Nanobody design against a DUF465 domain-containing protein

A helical glutamate, hydrogen-bonded to the backbone of the nanobody's CDR2 loop, is the most distinctive residue of this site. It belongs to the target, a DUF465 domain-containing protein from Deltaproteobacteria bacterium RBG_13_65_10.

Target sequence: MDAKDEALIAEVAKENEELKKLWEEHLEYKRKIGNLDGRPYLTAEQEIERKRLQKYKLAGKDRIEEIVRPYRQ

Starting nanobody sequence: QVQLVESGGGLVRTGGSLRLSCAASGSSSIPYYSKWYRQAPGLQREWIATIFLGGSTSYASSVEGRFTGSRENEETVYLYLNNLEPEDTAVYYCEVSDLMERESYWGQGTQVTVSS

The predicted pose of the binder on its target:
Amino acid sequence: MDAKDEALIAEVAKENEELKKLWEEHLEYKRKIGNLDGRPYLTAEQEIERKRLQKYKLAGKDRIEEIVRPYRQ
Amino acid sequence: QVQLVESGGGLVRTGGSLRLSCAASGSSSIPYYSKWYRQAPGLQREWIATIFLGGSTSYASSVEGRFTGSRENEETVYLYLNNLEPEDTAVYYCEVSDLMERESYWGQGTQVTVSS
Repeated sequence: MDAKDEALIAEVAKENEELKKLWEEHLEYKRKIGNLDGRPYLTAEQEIERKRLQKYKLAGKDRIEEIVRPYRQ
Repeated sequence: QVQLVESGGGLVRTGGSLRLSCAASGSSSIPYYSKWYRQAPGLQREWIATIFLGGSTSYASSVEGRFTGSRENEETVYLYLNNLEPEDTAVYYCEVSDLMERESYWGQGTQVTVSS
């Protein structure tokens, strides 16, 4: 997502609780994936967790984009 | 296809507690999040809680502080109903949203009855 999109999300989230929660979860997924990607290697369990987090992040992002689409030009 | 199973309703006295469950199963491991609604006789269906994919929750003001949602896994969520009052008597429904296919599924509901 670009900076324009993130600014729009932050503004709409002030009045949309669903978007606020989805955005908070999205940022948490990014943080957790980044922590795993910072390691020299991952265990089998960590690889499964990373794939799960990526799946959740993608699903949440799709919903976020659906919510914010009406607010775009 | 997503199959929904709701359970946990029943008869309870004022001040009592119940745990409702909503299990969504099917051929897919696609992530879901759940909304809980309730409908008392003669009233419109009322949204009461959302349990998001990552376990975050939102509540209607009428139940906040008394009801707690949690996610067990990708398929199962719970709604804990505490300090129940007669006005909480209703059929409770779970809606499961498939975020990837943009489809929603509803269960048949589970009856909660709170006696004085």

Every structure and every effect on binding described here comes from computation, not from experiment. Residues are numbered sequentially along each chain, without an antibody numbering scheme.

The glutamate is target E25, and it initially bonds to binder G54, G55 and S56. Nearby, binder F52 rests against target E18, K21 and L22. A second helical stretch, from target R52 to E66, meets CDR1, CDR3 and the binder's framework residue E74. All edits are in the binder, and each candidate is compared with the parent sequence, the best design up to that point.

1. Problem: What does L to Y at position 53 do in CDR2? Solution: The candidate ranks worse, so leucine stays. In the parent sequence it lies against target Y56, whereas the tyrosine variant cannot be placed reliably on the target. A larger, stiffer side chain may be hard to fit here.

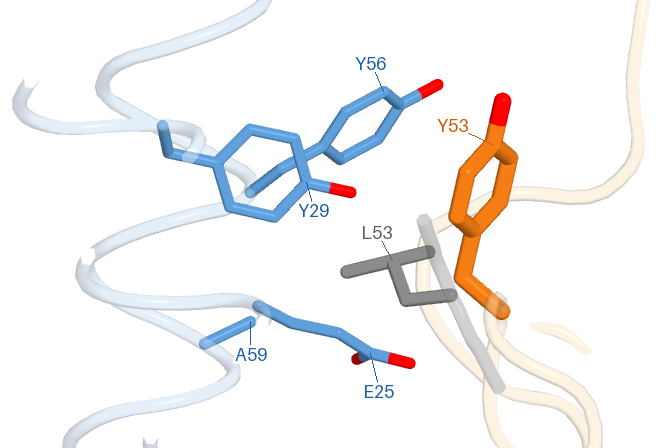
L to Y at position 53 is shown near target E25, Y29, Y56 and A59, with the old side chain gray, the new one orange and target residues blue. Here and below, any dashes link polar atoms that lie close in one sampled model; the text follows the consensus of the predictions, so the two can differ.

2. Problem: How do G to N at position 55 and T to V at position 57, both in CDR2, fare together? Solution: They give a predicted gain and are carried forward. The old residues make backbone hydrogen bonds to target E25 and K21, respectively, while the new ones only graze those partners. In CDR3, however, binder M100 gains packing against target R63 and E66, and binder R102 no longer sits near the like charge of target R69. These distant changes may explain the gain, but neither edit can be credited alone.

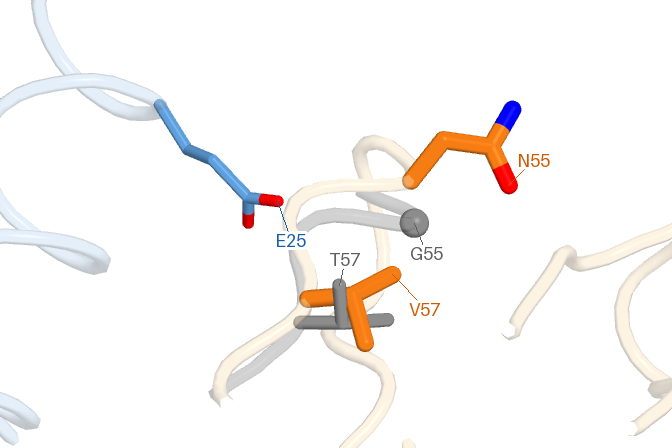
G to N at position 55 and T to V at position 57 appear with target E25.

3. Problem: What follows from F to D at position 52 in CDR2? Solution: Computed binding goes down sharply, and the edit is dropped. The phenylalanine ring covers target E18, K21, L22 and E25, while the variant has no dependable binding geometry. Aspartate probably gives up that packing and brings a negative charge close to the glutamates.

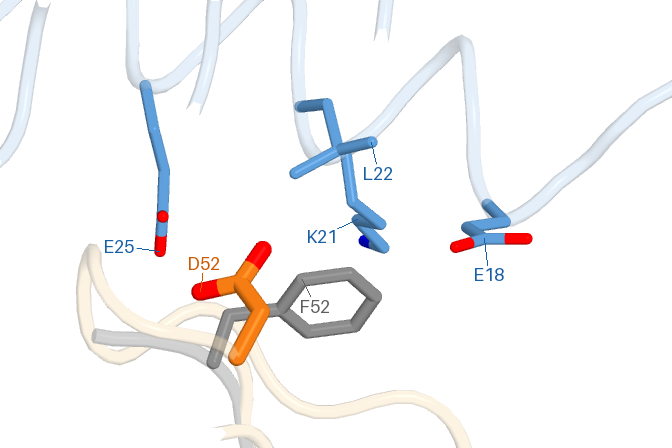
F to D at position 52 is overlaid on the parent complex beside target E18, K21, L22 and E25.

4. Problem: What follows from F to Y at position 52? Solution: Computed binding goes up, and Y52 joins the parent sequence. The ring still lies against target E18 and K21, though it leaves L22 and E25. Binder L53 and V57 gain backbone hydrogen bonds to target E25 and K21, respectively, and binder S58 meets target E17. Lost are the packing of binder L53 with target Y56, that of binder M100 with target R63, and the salt bridge from binder E74 to target K55. Tyrosine seems to preserve aromatic packing while letting CDR2 settle more favorably.

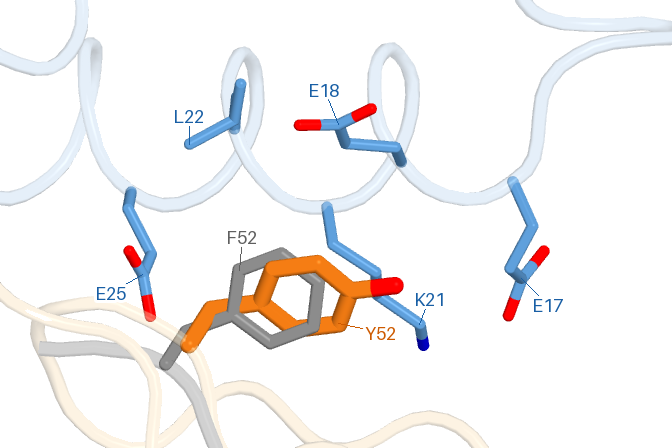
F to Y at position 52 is shown among target E17, E18, K21, L22 and E25.

5. Problem: How does the design respond to P to I at position 31 in CDR1, with V to T at position 57? Solution: The result is a large predicted loss, and neither edit is kept. Binder P31 had nestled against target K55, Y56 and A59, and the backbone of binder V57 had bonded to target K21. The variant's placement is uncertain, so its contacts cannot show which edit is responsible.

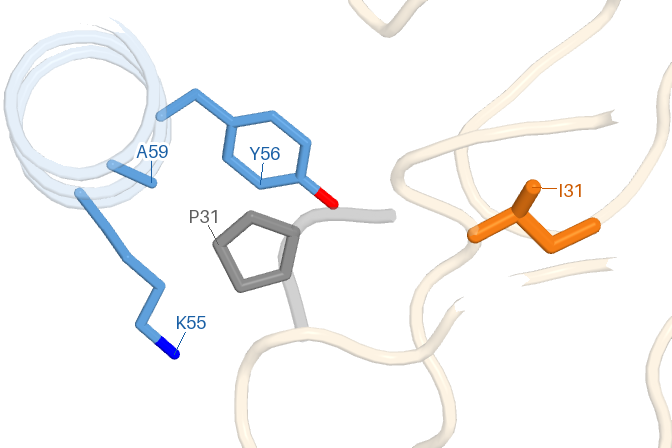
P to I at position 31 is overlaid on the parent complex near target K55, Y56 and A59.

6. Problem: What is the effect of L to P at position 53? Solution: The edit is predicted to be beneficial and is retained. Leucine here touches target L22 and bonds through its backbone to E25, whereas proline, which has no backbone NH, rests against target Y56. Binder Y52, L99 and M100 pick up packing with target L22, A59 and R63, respectively. The hydrogen bond from binder V57 to target K21 and the salt bridge from binder R102 to target E66 disappear. The compact ring may hold CDR2 in a shape that improves packing across the site.

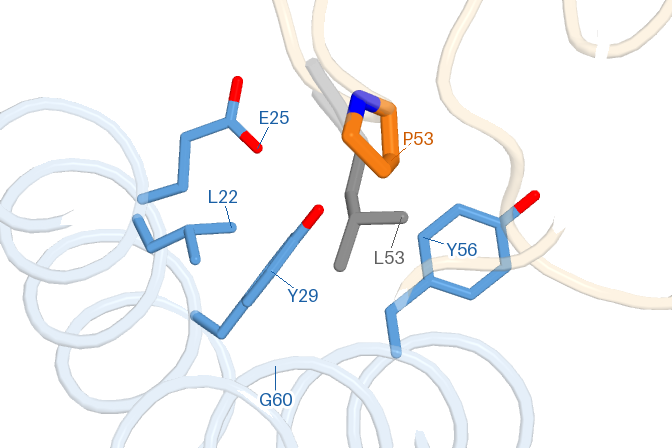
L to P at position 53 appears with target L22, E25, Y29, Y56 and G60.

7. Problem: Where does P to R at position 53 place the design? Solution: It ranks far worse, and proline remains. The fit against target Y56 gives way to a complex that cannot be modelled with confidence. Together with the earlier tyrosine result, this suggests that the position has little room for a large side chain.

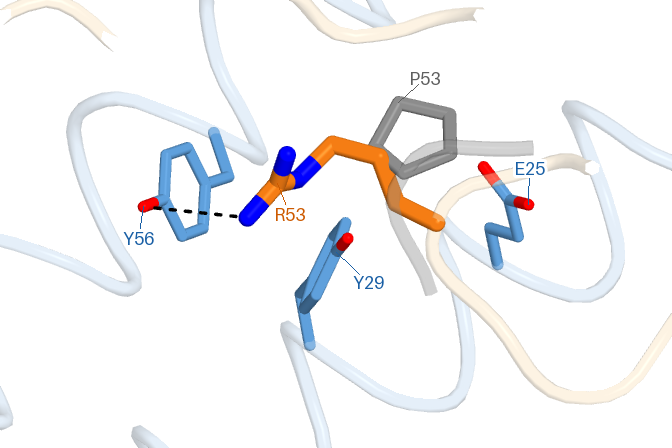
P to R at position 53 is shown beside target E25, Y29 and Y56.

8. Problem: What does V to T at position 57 do on its own? Solution: It is predicted to be about neutral, so the parent sequence keeps valine. Valine only brushes target K21, while threonine restores a backbone hydrogen bond to it. These similarly shaped residues appear interchangeable here, and an added hydrogen bond need not improve predicted binding.

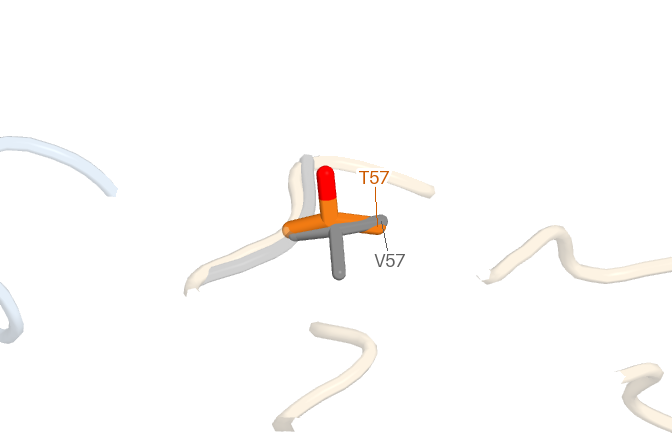
V to T at position 57 is shown with no target residue close enough to be drawn.

9. Problem: What comes of pairing P to I at position 31 with Y to F at position 52? Solution: Computed binding falls steeply, and both edits are discarded. In the parent sequence, P31 contacts target Y56 and A59, and Y52 contacts target E18, K21 and L22. The variant has no trustworthy placement. Suspicion falls on isoleucine, which is shared with candidate 5, although undoing the tyrosine edit may also contribute.

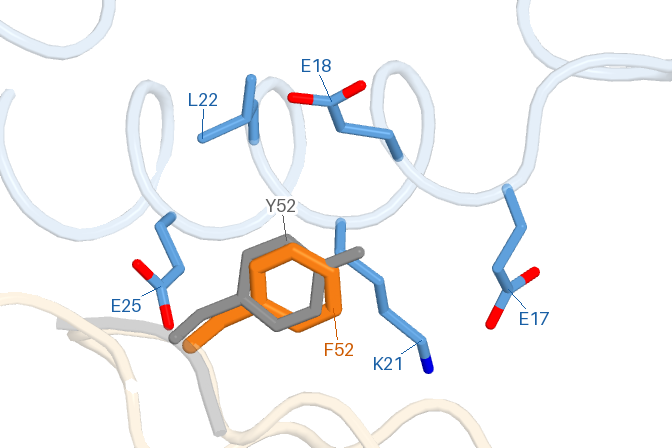
Y to F at position 52 is overlaid on the parent complex among target E17, E18, K21, L22 and E25.

10. Problem: How does S to P at position 29 in CDR1 compare? Solution: Computed binding is essentially unchanged, and serine stays. Its backbone hydrogen bond to target K55 vanishes with proline, which makes no lasting contact with the target. That bond apparently contributes little, or proline compensates in a way the contacts do not show.

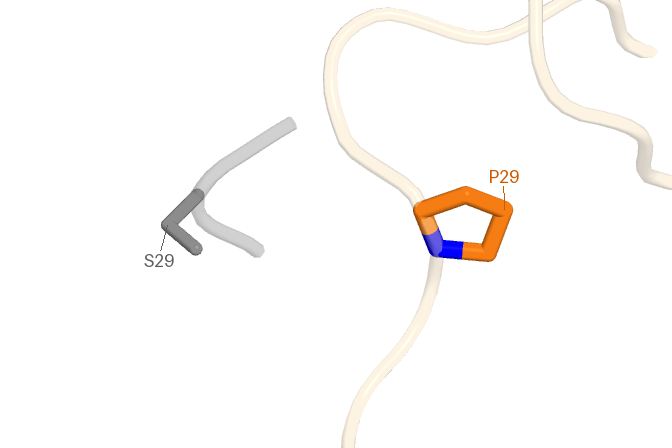
S to P at position 29 is shown with the old binder overlaid on the new complex and no target residue near enough to draw.

11. Problem: What happens with S to I at position 29 and Y to R at position 52? Solution: The pair is predicted to be strongly deleterious and is not kept. Binder S29 had bonded to target K55, and binder Y52 had covered target E18, K21 and L22, but now no convincing complex emerges. Arginine might seem suited to the nearby glutamates, yet it lacks an aromatic ring and could repel target K21. Its effect cannot be separated from that of isoleucine.

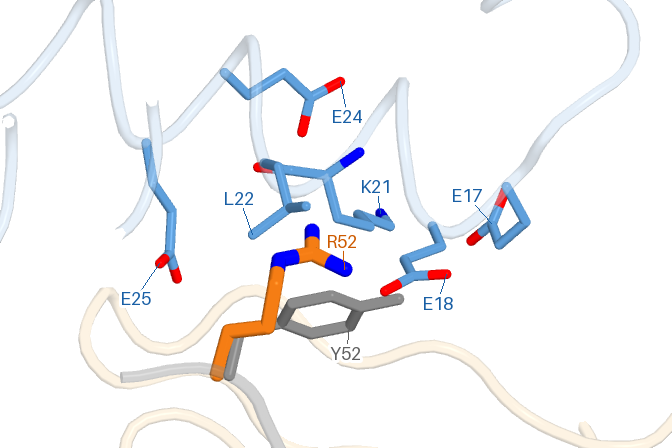
Y to R at position 52 is overlaid on the parent complex near target E17, E18, K21, L22, E24 and E25.

12. Problem: How do Y to N at position 33 in CDR1 and L to Y at position 99 in CDR3 fare? Solution: They bring a large predicted loss, leaving the parent sequence unchanged. Binder Y33 hydrogen-bonds to target E18 and lies against E18 and L22, while binder L99 touches target A59. The new contacts are unresolved. Asparagine may be too short to replace the ring, tyrosine may crowd the surface around the alanine, or both.

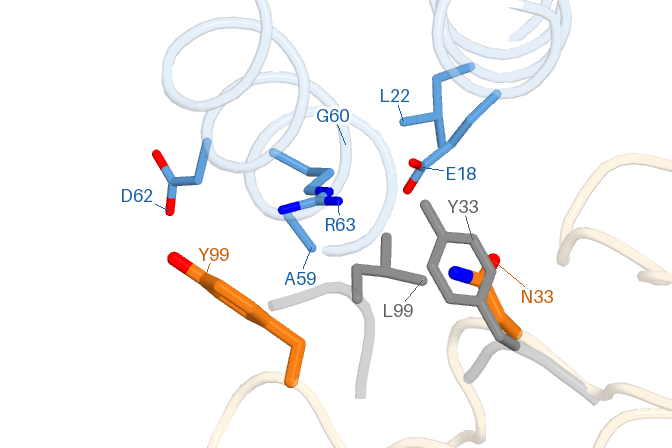
Y to N at position 33 and L to Y at position 99 are overlaid on the parent complex near target E18, L22, A59 and R63.

13. Problem: What results from Y to V at position 52 with S to D at position 58, both in CDR2? Solution: This candidate ranks far worse and is set aside. The old tyrosine spans target E18, K21 and L22, and the old serine touches and hydrogen-bonds to target E17. With no reliable model of the variant, plausible causes are valine's shorter reach and repulsion between aspartate and that glutamate.

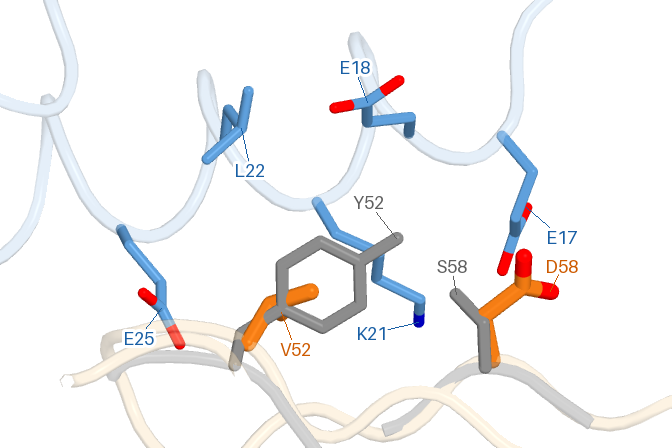
Y to V at position 52 and S to D at position 58 are overlaid on the parent complex beside target E17, E18, K21, L22 and E25.

14. Problem: What is the effect of S to N at position 56 in CDR2? Solution: Computed binding drops greatly, so serine is retained. Serine fits against target K21 and E25, bonding to E25 through both backbone and side chain. Asparagine keeps only side-chain bonding, and the nanobody shifts. Binder Y33 gains contact with target A59 and G60, but binder S29 loses target K55, and binder P31 leaves target Y56 and A59. The larger side chain probably disrupts a close fit that orients the whole binder.

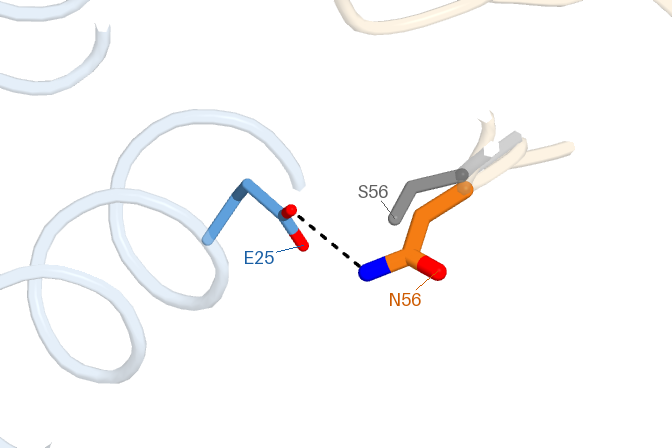
S to N at position 56 appears beside target E25, with the old binder overlaid on the new complex.

15. Problem: What does P to I at position 31 do on its own? Solution: It causes a large predicted loss, and proline stays. Isoleucine still touches target Y56 and A59 and adds K55, while binder Y33 loses its packing with target L22. These contacts hardly explain so large a change, and proline may be needed to shape CDR1. This edit could account for much of the loss in candidates 5 and 9.

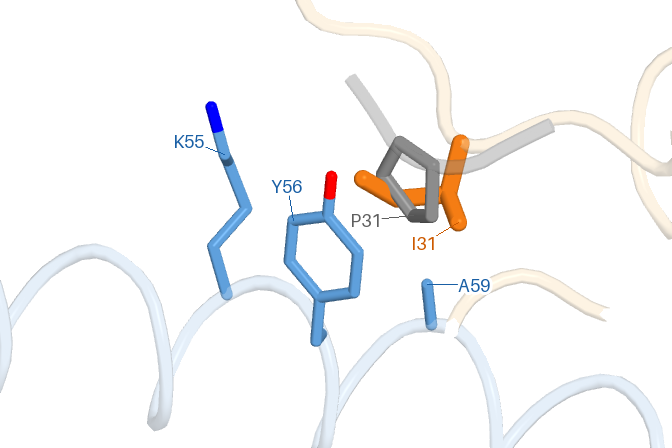
P to I at position 31 is shown against target K55, Y56 and A59.

16. Problem: How does the design respond to Y to H at position 33 and L to F at position 99? Solution: The combination is predicted to be highly deleterious and is dropped. The contacts of binder Y33 with target E18 and L22, and of binder L99 with target A59, give way to an uncertain placement. As in candidate 12, position 33 shrinks while position 99 becomes aromatic, so either could be the cause.

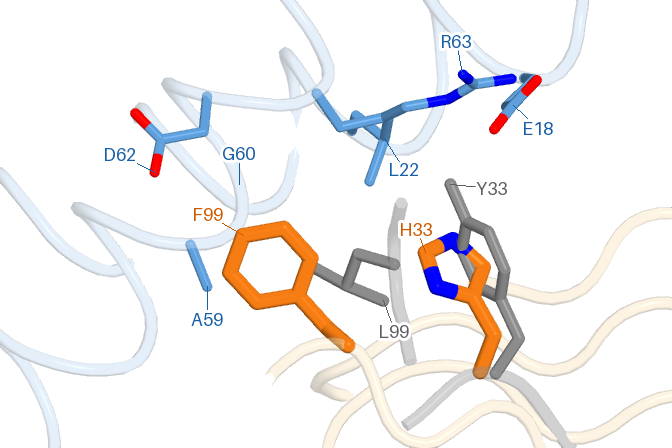
Y to H at position 33 and L to F at position 99 are overlaid on the parent complex near target E18, L22, A59 and R63.

17. Problem: What happens with S to D at position 29 and N to G at position 55? Solution: Computed binding goes up, and both edits are kept. Binder D29 retains the backbone hydrogen bond to target K55 and adds a salt bridge to it, while position 55 bonds through its backbone to target E25 both before and after. Binder E74 loses its hydrogen bond and packing with target Y56. The new charge pair is a plausible cause, though glycine may also ease the CDR2 turn.

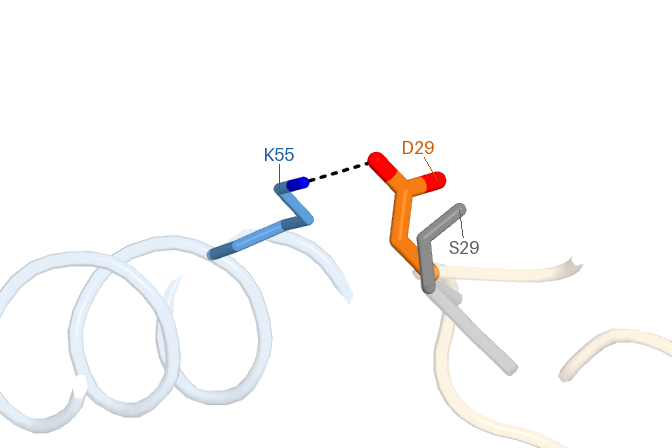
S to D at position 29 is shown with target K55.

Candidate 17 is the best design overall, ranking far better than the start with a confidently predicted interface. It carries S to D at position 29, F to Y at position 52, L to P at position 53 and T to V at position 57, with position 55 back to its original glycine.

Final sequence: QVQLVESGGGLVRTGGSLRLSCAASGSSDIPYYSKWYRQAPGLQREWIATIYPGGSVSYASSVEGRFTGSRENEETVYLYLNNLEPEDTAVYYCEVSDLMERESYWGQGTQVTVSS

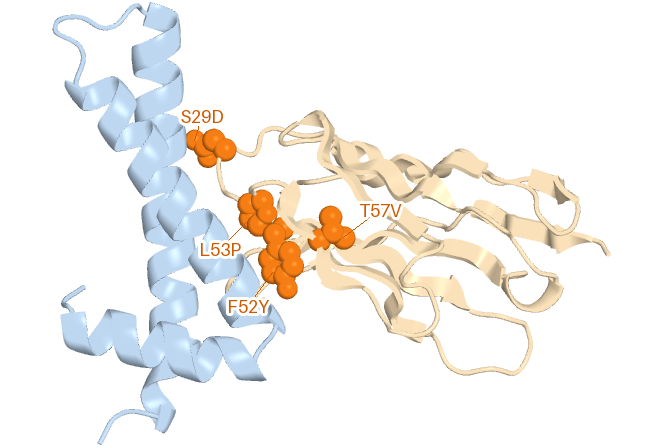
The final complex shows the target in pale blue and the binder in pale orange, with side chains that differ from the start as orange spheres.

The predictions favor a compact CDR2 fitted around target E25, with backbone hydrogen bonds from binder positions 54 to 56 and a small serine at 56. They favor an aromatic ring at binder position 52, preferably tyrosine, over target E18, K21 and L22, and prolines at binder positions 31 and 53 against target Y56. On evidence from paired edits only, they also support binder Y33 by target E18, binder S58 by target E17, binder L99 on target A59 and an aspartate at binder position 29 facing target K55. Binder position 57 accepts valine or threonine. The clearest things to avoid in the binder are aspartate at 52, large side chains at 53, asparagine at 56 and isoleucine at 31.